# Reading a Minibinder Interface on a DUF6876 Domain Protein

## The starting design and how it sits

The target is a DUF6876 domain-containing protein from the cyanobacterium Aetokthonos hydrillicola. The binder is a minibinder, a small single-chain protein, with two helices and a three-stranded sheet.

Target sequence: MSGAQEKKLKGMKMKLSDKASNLLLELRNFTGSETLFYIPPFKTFNYTEGVRYLAQEAGAYWLIQLIAGFQKDKRLKAKWEILLDFQLWKLTVNEDKTAVLCCEDGNYNVILSHKIEYTNFPLSEIELFCENQVLLLPTEH

Starting design: MKDYEGLTFKEYEKILKEHNPNIRVYEVPMGGGRKFYYIALTEDDYFLVYNKELADFVEKLLQ

Co-folded model of the target and the binder:
């Protein structure tokens, strides 16, 4: 039995766990945003400094683009009067690396649920708010 | 096998634009070699298409 091989595998697992733990700690530091960013091709969708940090550290600009694209989805448009004001977006990553991206309104109604066949997103879950076409961390609310 | 399997992004874009020159194609990488596409028929009308389903989408669009 190779103790060096076991330590190498353990070190890799701890580095991934440390990355997720550090990300969660750093996200708590974002309590507001002075700058808004846009993401092509979406002209009227913006995101905060905290969401930008999340996207950079998690390799998750695709998550912003998915949510931005869903702003035109008929399920959101059917309730747009309330959903323009507030949407709750939740990404849940399963142990098999499948994931579900879910949108809820402020009354706990599920608006849509989108399956993702694979992601290496480093957190088991993340919640984001979308208010008036601005995607933000809950701590930035 | 599908006629449109295994093409590059530029090849898919060329085929789609030959069908309709107003189509815009956006490639979105997801990491790990995975990606999806937004295929815009108009400025405000997008289809989300994952890479593995892109050939089928192109085939259906061109029928």
């Amino acid at each position: 039995m190779s103790g060096a091989q076991e330590k190498k595998l353990k070190g890799m697992k701890m580095k991934l766990s440390d990355k997720a733990s550090n990300l969660l700690l750093e996200l708590r530091n974002f309590t507001g945003s002075e700058t808004l960013f846009y993401i092509p091709p979406f002209k009227t969708f913006n995101y905060t400094e905290g969401v930008r940090y999340l996207a950079q550290e998690a390799g998750a600009y695709w998550l912003i683009q998915l949510i931005a694209g869903f702003q035109k989805d008929k399920r959101l448009k059917a309730k747009w009067e309330i959903l323009l004001d507030f949407q709750l977006w939740k990404l849940t990553v399963n142990e098999d690396k499948t994931a579900v991206l879910c949108c809820e309104d402020g009354n706990y109604n599920v608006i849509l649920s989108h399956k993702i066949e694979y992601t290496n997103f480093p957190l088991s879950e993340i919640e984001l708010f979308c208010e008036n076409q601005v995607l933000l961390l809950p701590t930035e609310h | 096998m599908k006629d449109y399997e295994g093409l590059t992004f530029k090849e898919y874009e060329k085929i789609l634009k030959e069908h309709n020159p107003n189509i815009r194609v956006y490639e979105v990488p997801m990491g790990g070699g995975r990606k999806f596409y937004y295929i815009a028929l108009t400025e405000d009308d997008y289809f989300l298409v994952y890479n593995k389903e892109l050939a089928d989408f192109v085939e259906k669009l061109l029928q």

Every structure and every outcome described here is computed by a model; nothing has been measured at the bench, and whether any of these designs really binds is unknown.

In the predicted complex, the binder lays its sheet against a target helix that carries W62, Q65, L66, G69, F70 and K72. A target loop with P41 and F42 borders one side, and a strand with H114 lies nearby. On the binder's strand 1, Y26 rests on the target's P41, V28 on W62 and Q65, and M30 on W62. On strand 2, R34 lies against Y118, F36 against L66, and Y38 against F42, Q65 and G69, while the Y38 side chain also hydrogen-bonds to the backbone of Q65. In the next loop, E43 contacts the target's K43 and D44 forms a salt bridge with K72. Strand 3 brings L48 to L66 and Y50 to H114, which Y50 both packs against and hydrogen-bonds. From helix 2, K52 pairs with the target's E117.

Each mutant below is compared with the incumbent, the best design so far, and replaces it only if the model ranks it higher.

## The turn and strand 1

The first mutant carries G32D, in the glycine-rich loop between strands 1 and 2. G32 has no steady contact with the target. By the model, this mutant is less likely to bind than the starting design, which remains the incumbent. D32 has no confidently predicted position, so the contacts explain little; aspartate is less flexible than glycine, which may suit a turn poorly.

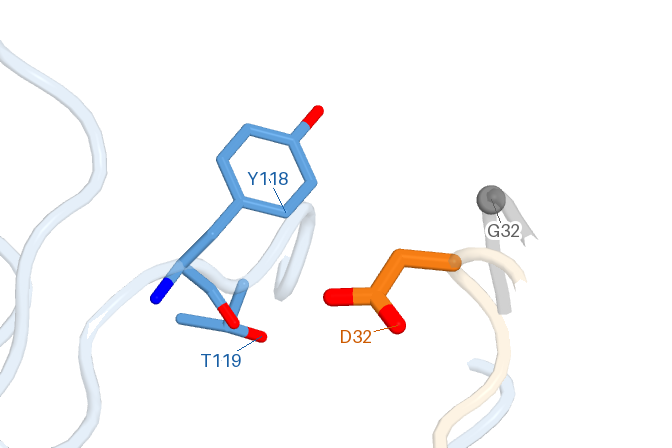
Close-up of G32D, with the old side chain in gray, the new one in orange, and the target's Y118 and T119 in blue. Only one of the repeated predictions is pictured each time, with dashes for its possible hydrogen bonds; the text goes by what most predictions agree on, which may be fewer bonds.

The next substitution is V28F, on strand 1, where V28 packs against the target's W62 and Q65. The mutant is far more likely to bind, by the model, and becomes the incumbent. F28 now meets P41, F42 and Q65. Around it, M30 gains I116 and F36 gains W62 and Q65, while Y38 gives up its hydrogen bond to the backbone of Q65. The likely reason is size: a phenylalanine ring can cover more hydrophobic surface than valine.

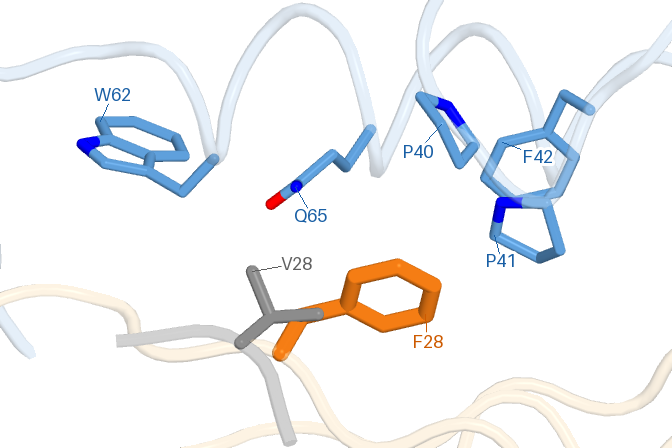
Close-up of V28F beside the target's P40, P41, F42, W62 and Q65.

## Strand 2 and the loop beside K72

Y38K changes the middle of strand 2. In the incumbent, Y38 packs on the target's F42, L66 and G69, and its side chain hydrogen-bonds to the backbone of L66 and F70. With lysine there, the model makes the mutant far less likely to bind, and the incumbent stays. K38 cannot be placed with confidence. A plausible reason is that a charged, flexible chain is a poor substitute for an aromatic ring beside F42 and L66.

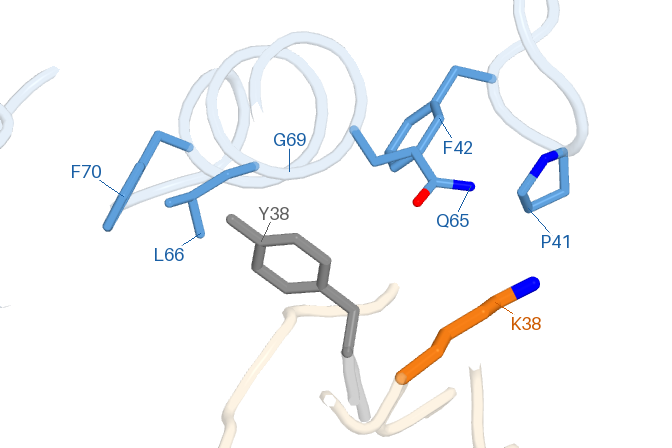
Close-up of Y38K with the target's P41, F42, Q65, L66, G69 and F70.

D44Y/Y46E alters two neighbors facing the target's K72. D44 forms a salt bridge with that lysine, and Y46, at the start of strand 3, packs on both F42 and K72. The model again finds the mutant far less likely to bind, so neither substitution is kept. Neither new side chain settles into a confident position. Removing the negative charge of D44 opposite K72 may contribute, but the pair does not show which substitution matters more.

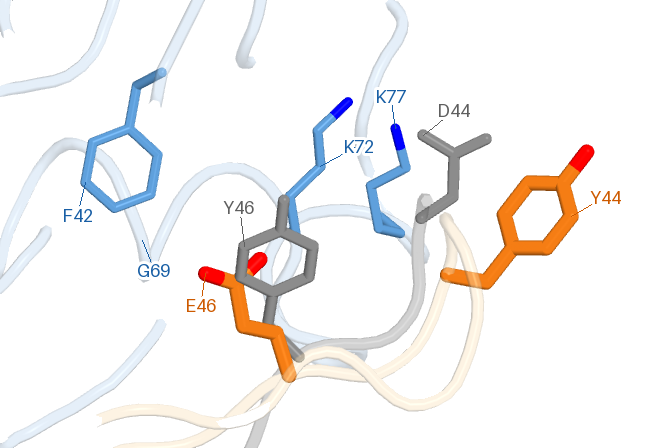
Close-up of D44Y/Y46E, laid onto the earlier design's pose, with the target's F42, G69, K72 and K77.

## Strand 1 and the start of strand 3

Y26Q/F28Y returns to strand 1. Y26 packs on the target's P41, and F28 on P41, F42 and Q65. This mutant is far less likely to bind, by the model, and the incumbent is unchanged. The predicted positions of Q26 and Y28 are both uncertain. Both substitutions add polarity next to P41 and F42, which may be the trouble, though their effects cannot be separated.

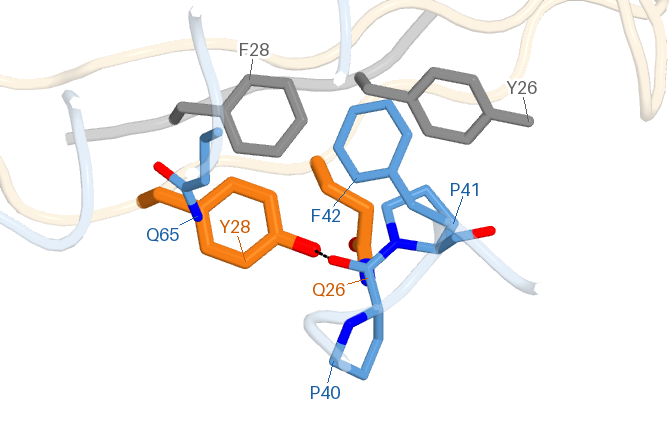
Close-up of Y26Q/F28Y near the target's P40, P41, F42 and Q65.

In D44Y/L48W, the first substitution again removes the partner of K72. The second replaces L48, a strand 3 residue that packs on the target's L66, F70 and H114. By the model, binding is far less likely, and the incumbent holds. Y44 and W48 both lack a confident position. The lost charge opposite K72 is one candidate cause, but the bulkier side chain at 48 arrives with it and could matter as much.

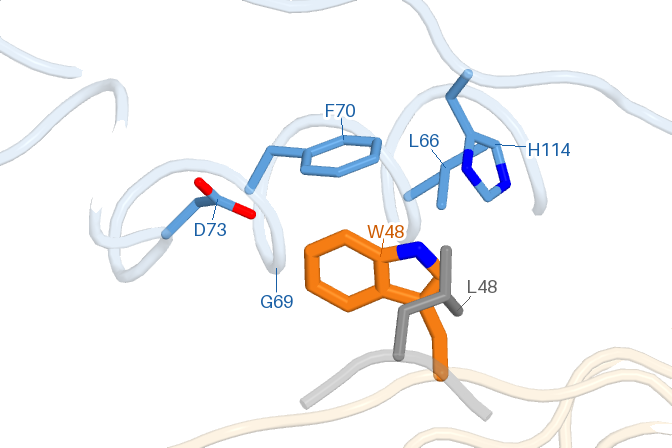
Close-up of L48W with the target's L66, G69, F70, D73 and H114.

F28V/Y46F puts valine back at 28, where F28 touches P41, F42 and Q65, and takes the hydroxyl off Y46, which touches F42 and K72. The model rates this mutant far less likely to bind than the incumbent, which stays in place. V28 now packs on W62 and Q65, while F46 meets P41 and F42 but no longer K72. M1 picks up G69 and D73, and Y38 regains its hydrogen bond to the backbone of Q65; in exchange, M30 loses I116, F36 loses Q65 and Y38 loses L66. Valine's smaller size may cost some coverage, but with two changes at once the drop cannot be assigned.

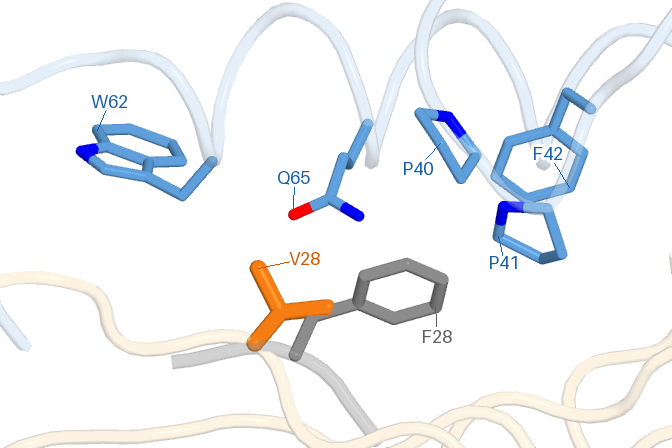
Close-up of F28V with the target's P40, P41, F42, W62 and Q65.

## Position 38 and helix 2

Y38W/A55S pairs a larger aromatic on strand 2 with a small change on helix 2. Y38 packs on the target's F42, L66 and G69 and hydrogen-bonds to the backbone of L66 and F70; A55 has no steady contact. This mutant is more likely to bind, by the model, and both substitutions are carried forward. W38 keeps the three packing contacts, adds F70, and hydrogen-bonds through its side chain to the backbone of Q65. S55 still touches nothing steadily. Tryptophan's larger aromatic surface is a likely contributor, although the pair does not isolate it.

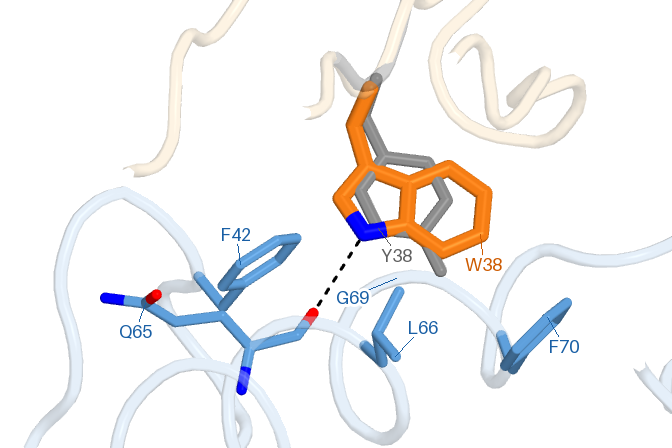
Close-up of Y38W with the target's F42, Q65, L66, G69 and F70.

## Strand 1 with its neighbors

F28K/Y50W changes strands 1 and 3 together. F28 packs on P41, F42 and Q65, while Y50 packs on H114 and hydrogen-bonds to it. The outcome is a mutant far less likely to bind, by the model, and the incumbent remains. Neither K28 nor W50 has a confident position. A positive charge is a poor match for the hydrophobic P41 and F42, which may explain part of the loss; the share due to Y50W is unknown.

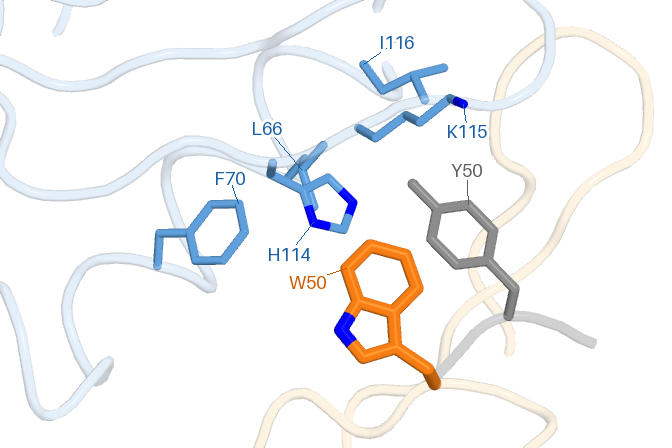
Close-up of Y50W with the target's L66, F70, H114, K115 and I116.

F28V/K52E tries valine at 28 once more, now with W38 in the background, and reverses the charge of K52, the helix 2 residue that forms a salt bridge with the target's E117. By the model, this mutant is about as likely to bind as the incumbent, which is kept. V28 packs on W62 and Q65, and E52 has no steady contact. E43 gains a hydrogen bond from its backbone to K72, while M30 loses I116 and F36 loses Q65. On contacts alone, a drop would be no surprise, and they do not explain why the prediction holds level.

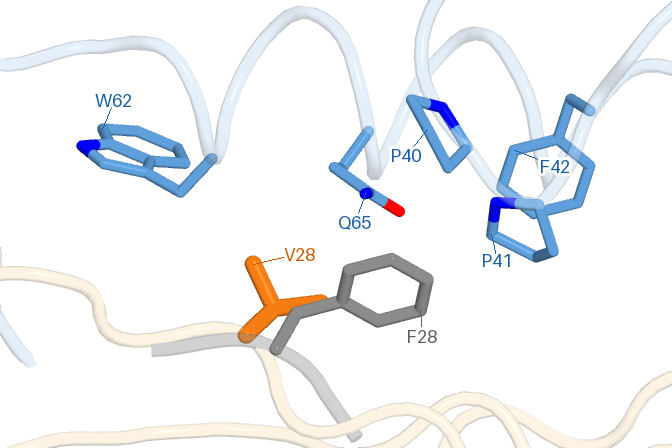
Close-up of F28V, in the mutant that also carries K52E, with the target's P40, P41, F42, W62 and Q65.

## The aromatic positions of strands 2 and 3

Y46I is a single substitution on strand 3, replacing a ring that packs on the target's F42 and K72. The model makes it far less likely to bind, and the incumbent stays. I46 still touches K72 but not F42. Nearby, D44 loses its salt bridge with K72, while R34 gains one with E117. The loss of an aromatic ring beside F42 is the simplest explanation.

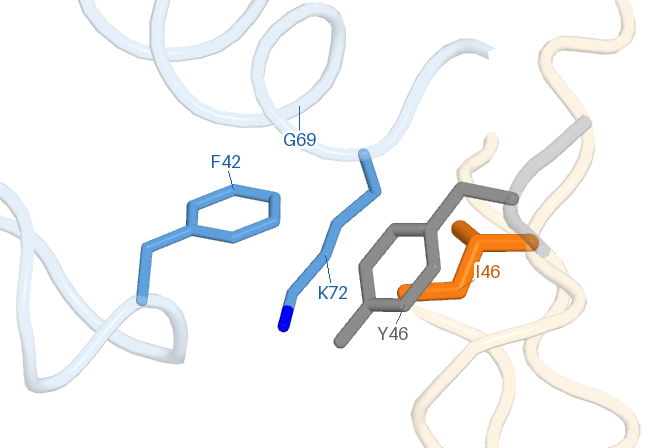
Close-up of Y46I with the target's F42, G69 and K72.

F36M swaps a ring on strand 2 for a flexible, unbranched side chain. F36 packs on the target's W62, Q65 and L66. Binding becomes far less likely, by the model, so F36 stays. Yet M36 reaches the same three residues, and the only listed loss is M30's contact with I116. The contacts therefore explain little of the drop; methionine may simply pack less firmly than a rigid ring.

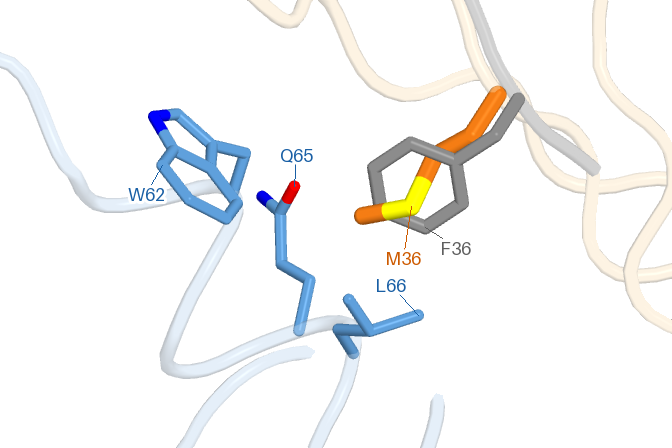
Close-up of F36M with the target's W62, Q65 and L66.

W38F asks what the tryptophan does beyond being aromatic. W38 packs on F42, L66, G69 and F70, and its side chain hydrogen-bonds to the backbone of Q65. The phenylalanine mutant is far less likely to bind, by the model, and W38 remains. F38 keeps F42, L66 and G69 but loses F70 and the hydrogen bond. The likely reason is that phenylalanine is smaller and its side chain cannot make an ordinary hydrogen bond.

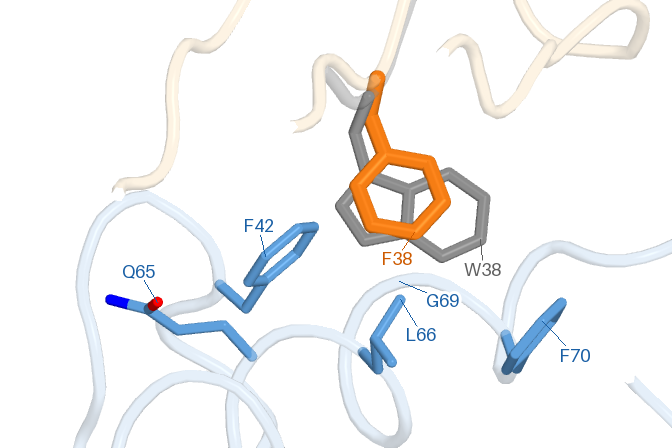
Close-up of W38F with the target's F42, Q65, L66, G69 and F70.

W38L removes the ring altogether from the same set of contacts. Here too the model finds binding far less likely, and the incumbent is unchanged. L38 has no confident position. Leucine is hydrophobic, but it offers neither an aromatic surface nor a side-chain hydrogen bond, which may be why it falls short.

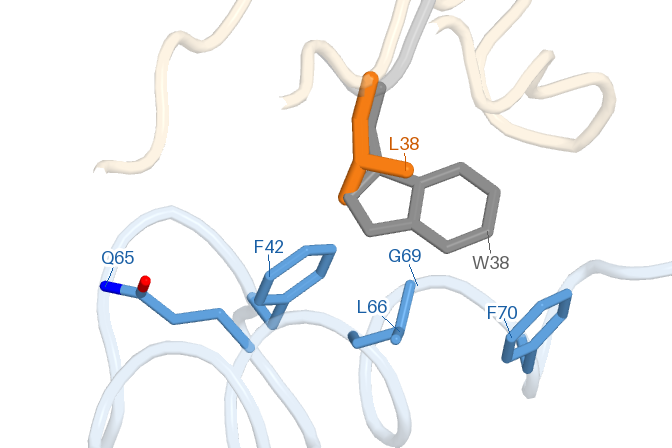
Close-up of W38L with the target's F42, Q65, L66, G69 and F70.

## Helix 1, strand 3 and strand 1

Y12L/Y46W joins a helix 1 residue with no steady target contact to the strand 3 ring that packs on F42 and K72. The model calls this mutant more likely to bind, and it becomes the incumbent. L12 still makes no steady contact, and W46 keeps both F42 and K72. E43 gains a backbone hydrogen bond to K72, and K52 now packs on E117. The larger ring at 46 may help, but Y12L comes with it, so the credit stays shared.

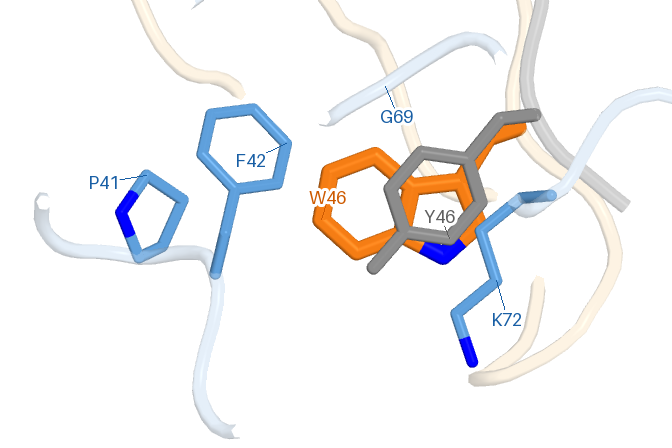
Close-up of Y46W with the target's P41, F42, G69 and K72.

F28K/P29V changes two adjacent residues on strand 1. F28 packs on P41, F42 and Q65, while P29 only grazes W62 and Q65. This mutant is far less likely to bind, by the model, and the incumbent stands. K28 keeps only Q65, and V29 makes just a slight contact with W62. F36 also loses Q65, D44 loses a salt bridge with K77, and K52 no longer packs on E117. Lysine's charge is a likely poor fit beside P41 and F42, though P29V may contribute.

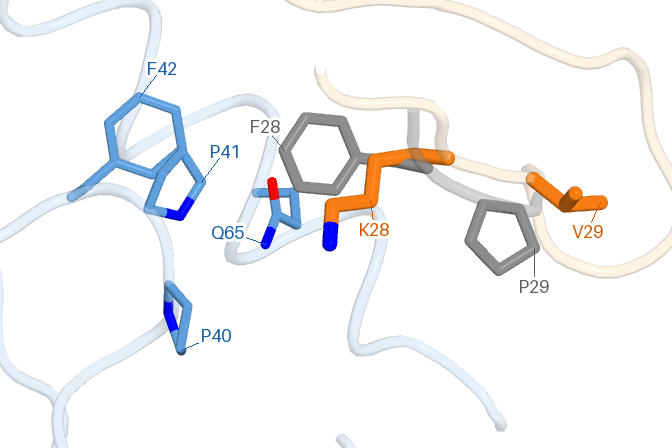
Close-up of F28K/P29V with the target's P40, P41, F42 and Q65.

## The final design

The best design overall is the Y12L/Y46W mutant, which also carries V28F, Y38W and A55S from earlier rounds. The model considers it far more likely to bind than the starting design, and its predicted interface is confident.

Final design: MKDYEGLTFKELEKILKEHNPNIRVYEFPMGGGRKFYWIALTEDDWFLVYNKELSDFVEKLLQ

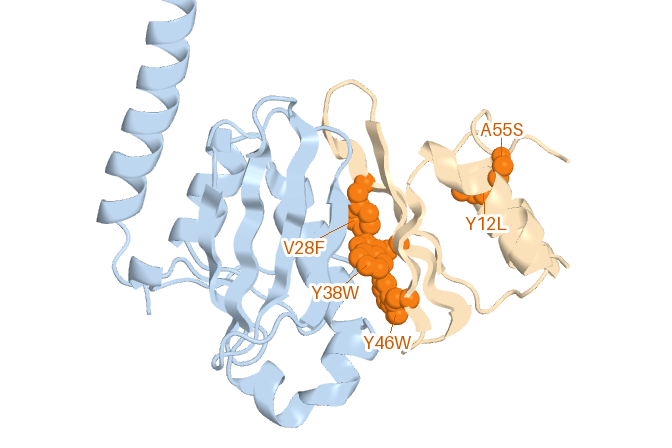
The whole final complex, with the target in pale blue, the binder in pale orange, and the side chains that differ from the start as orange spheres.

## What this target wants from a binder

The predictions favor an aromatic, hydrophobic sheet laid against the target helix from W62 to K72 and the neighboring P41 and F42, with negative charge at the lysine-rich edge.

Position 38 gives the clearest lesson. It favors a large aromatic side chain that can also hydrogen-bond to the helix backbone: tryptophan is preferred to phenylalanine and leucine in single substitutions, and tyrosine to lysine. Position 36 favors phenylalanine over methionine. Position 46 favors an aromatic that spans F42 and K72; isoleucine fares far worse on its own, while the benefit of tryptophan over tyrosine is seen only alongside Y12L.

At position 28, phenylalanine clearly beats valine in the starting design, but valine with K52E holds level once W38 is present, so the preference depends on context. Lysine there is best avoided, though both tests of it include a second change.

Aspartate at 44 suits K72 and K77, and both mutants that lose it fare far worse, each with another substitution. D45, which pairs with K74 in the final design, is untested. Y26, L48 and Y50 look worth keeping for their contacts with P41, with L66, F70 and H114, and with H114 respectively, but each is changed only as part of a pair. M30 and R34 contribute contacts without being tested. K52 pairs with E117, yet reversing its charge alongside F28V brings no clear predicted cost, so that salt bridge may not be essential. Finally, the turn favors keeping G32, a reminder that a residue can matter without touching the target.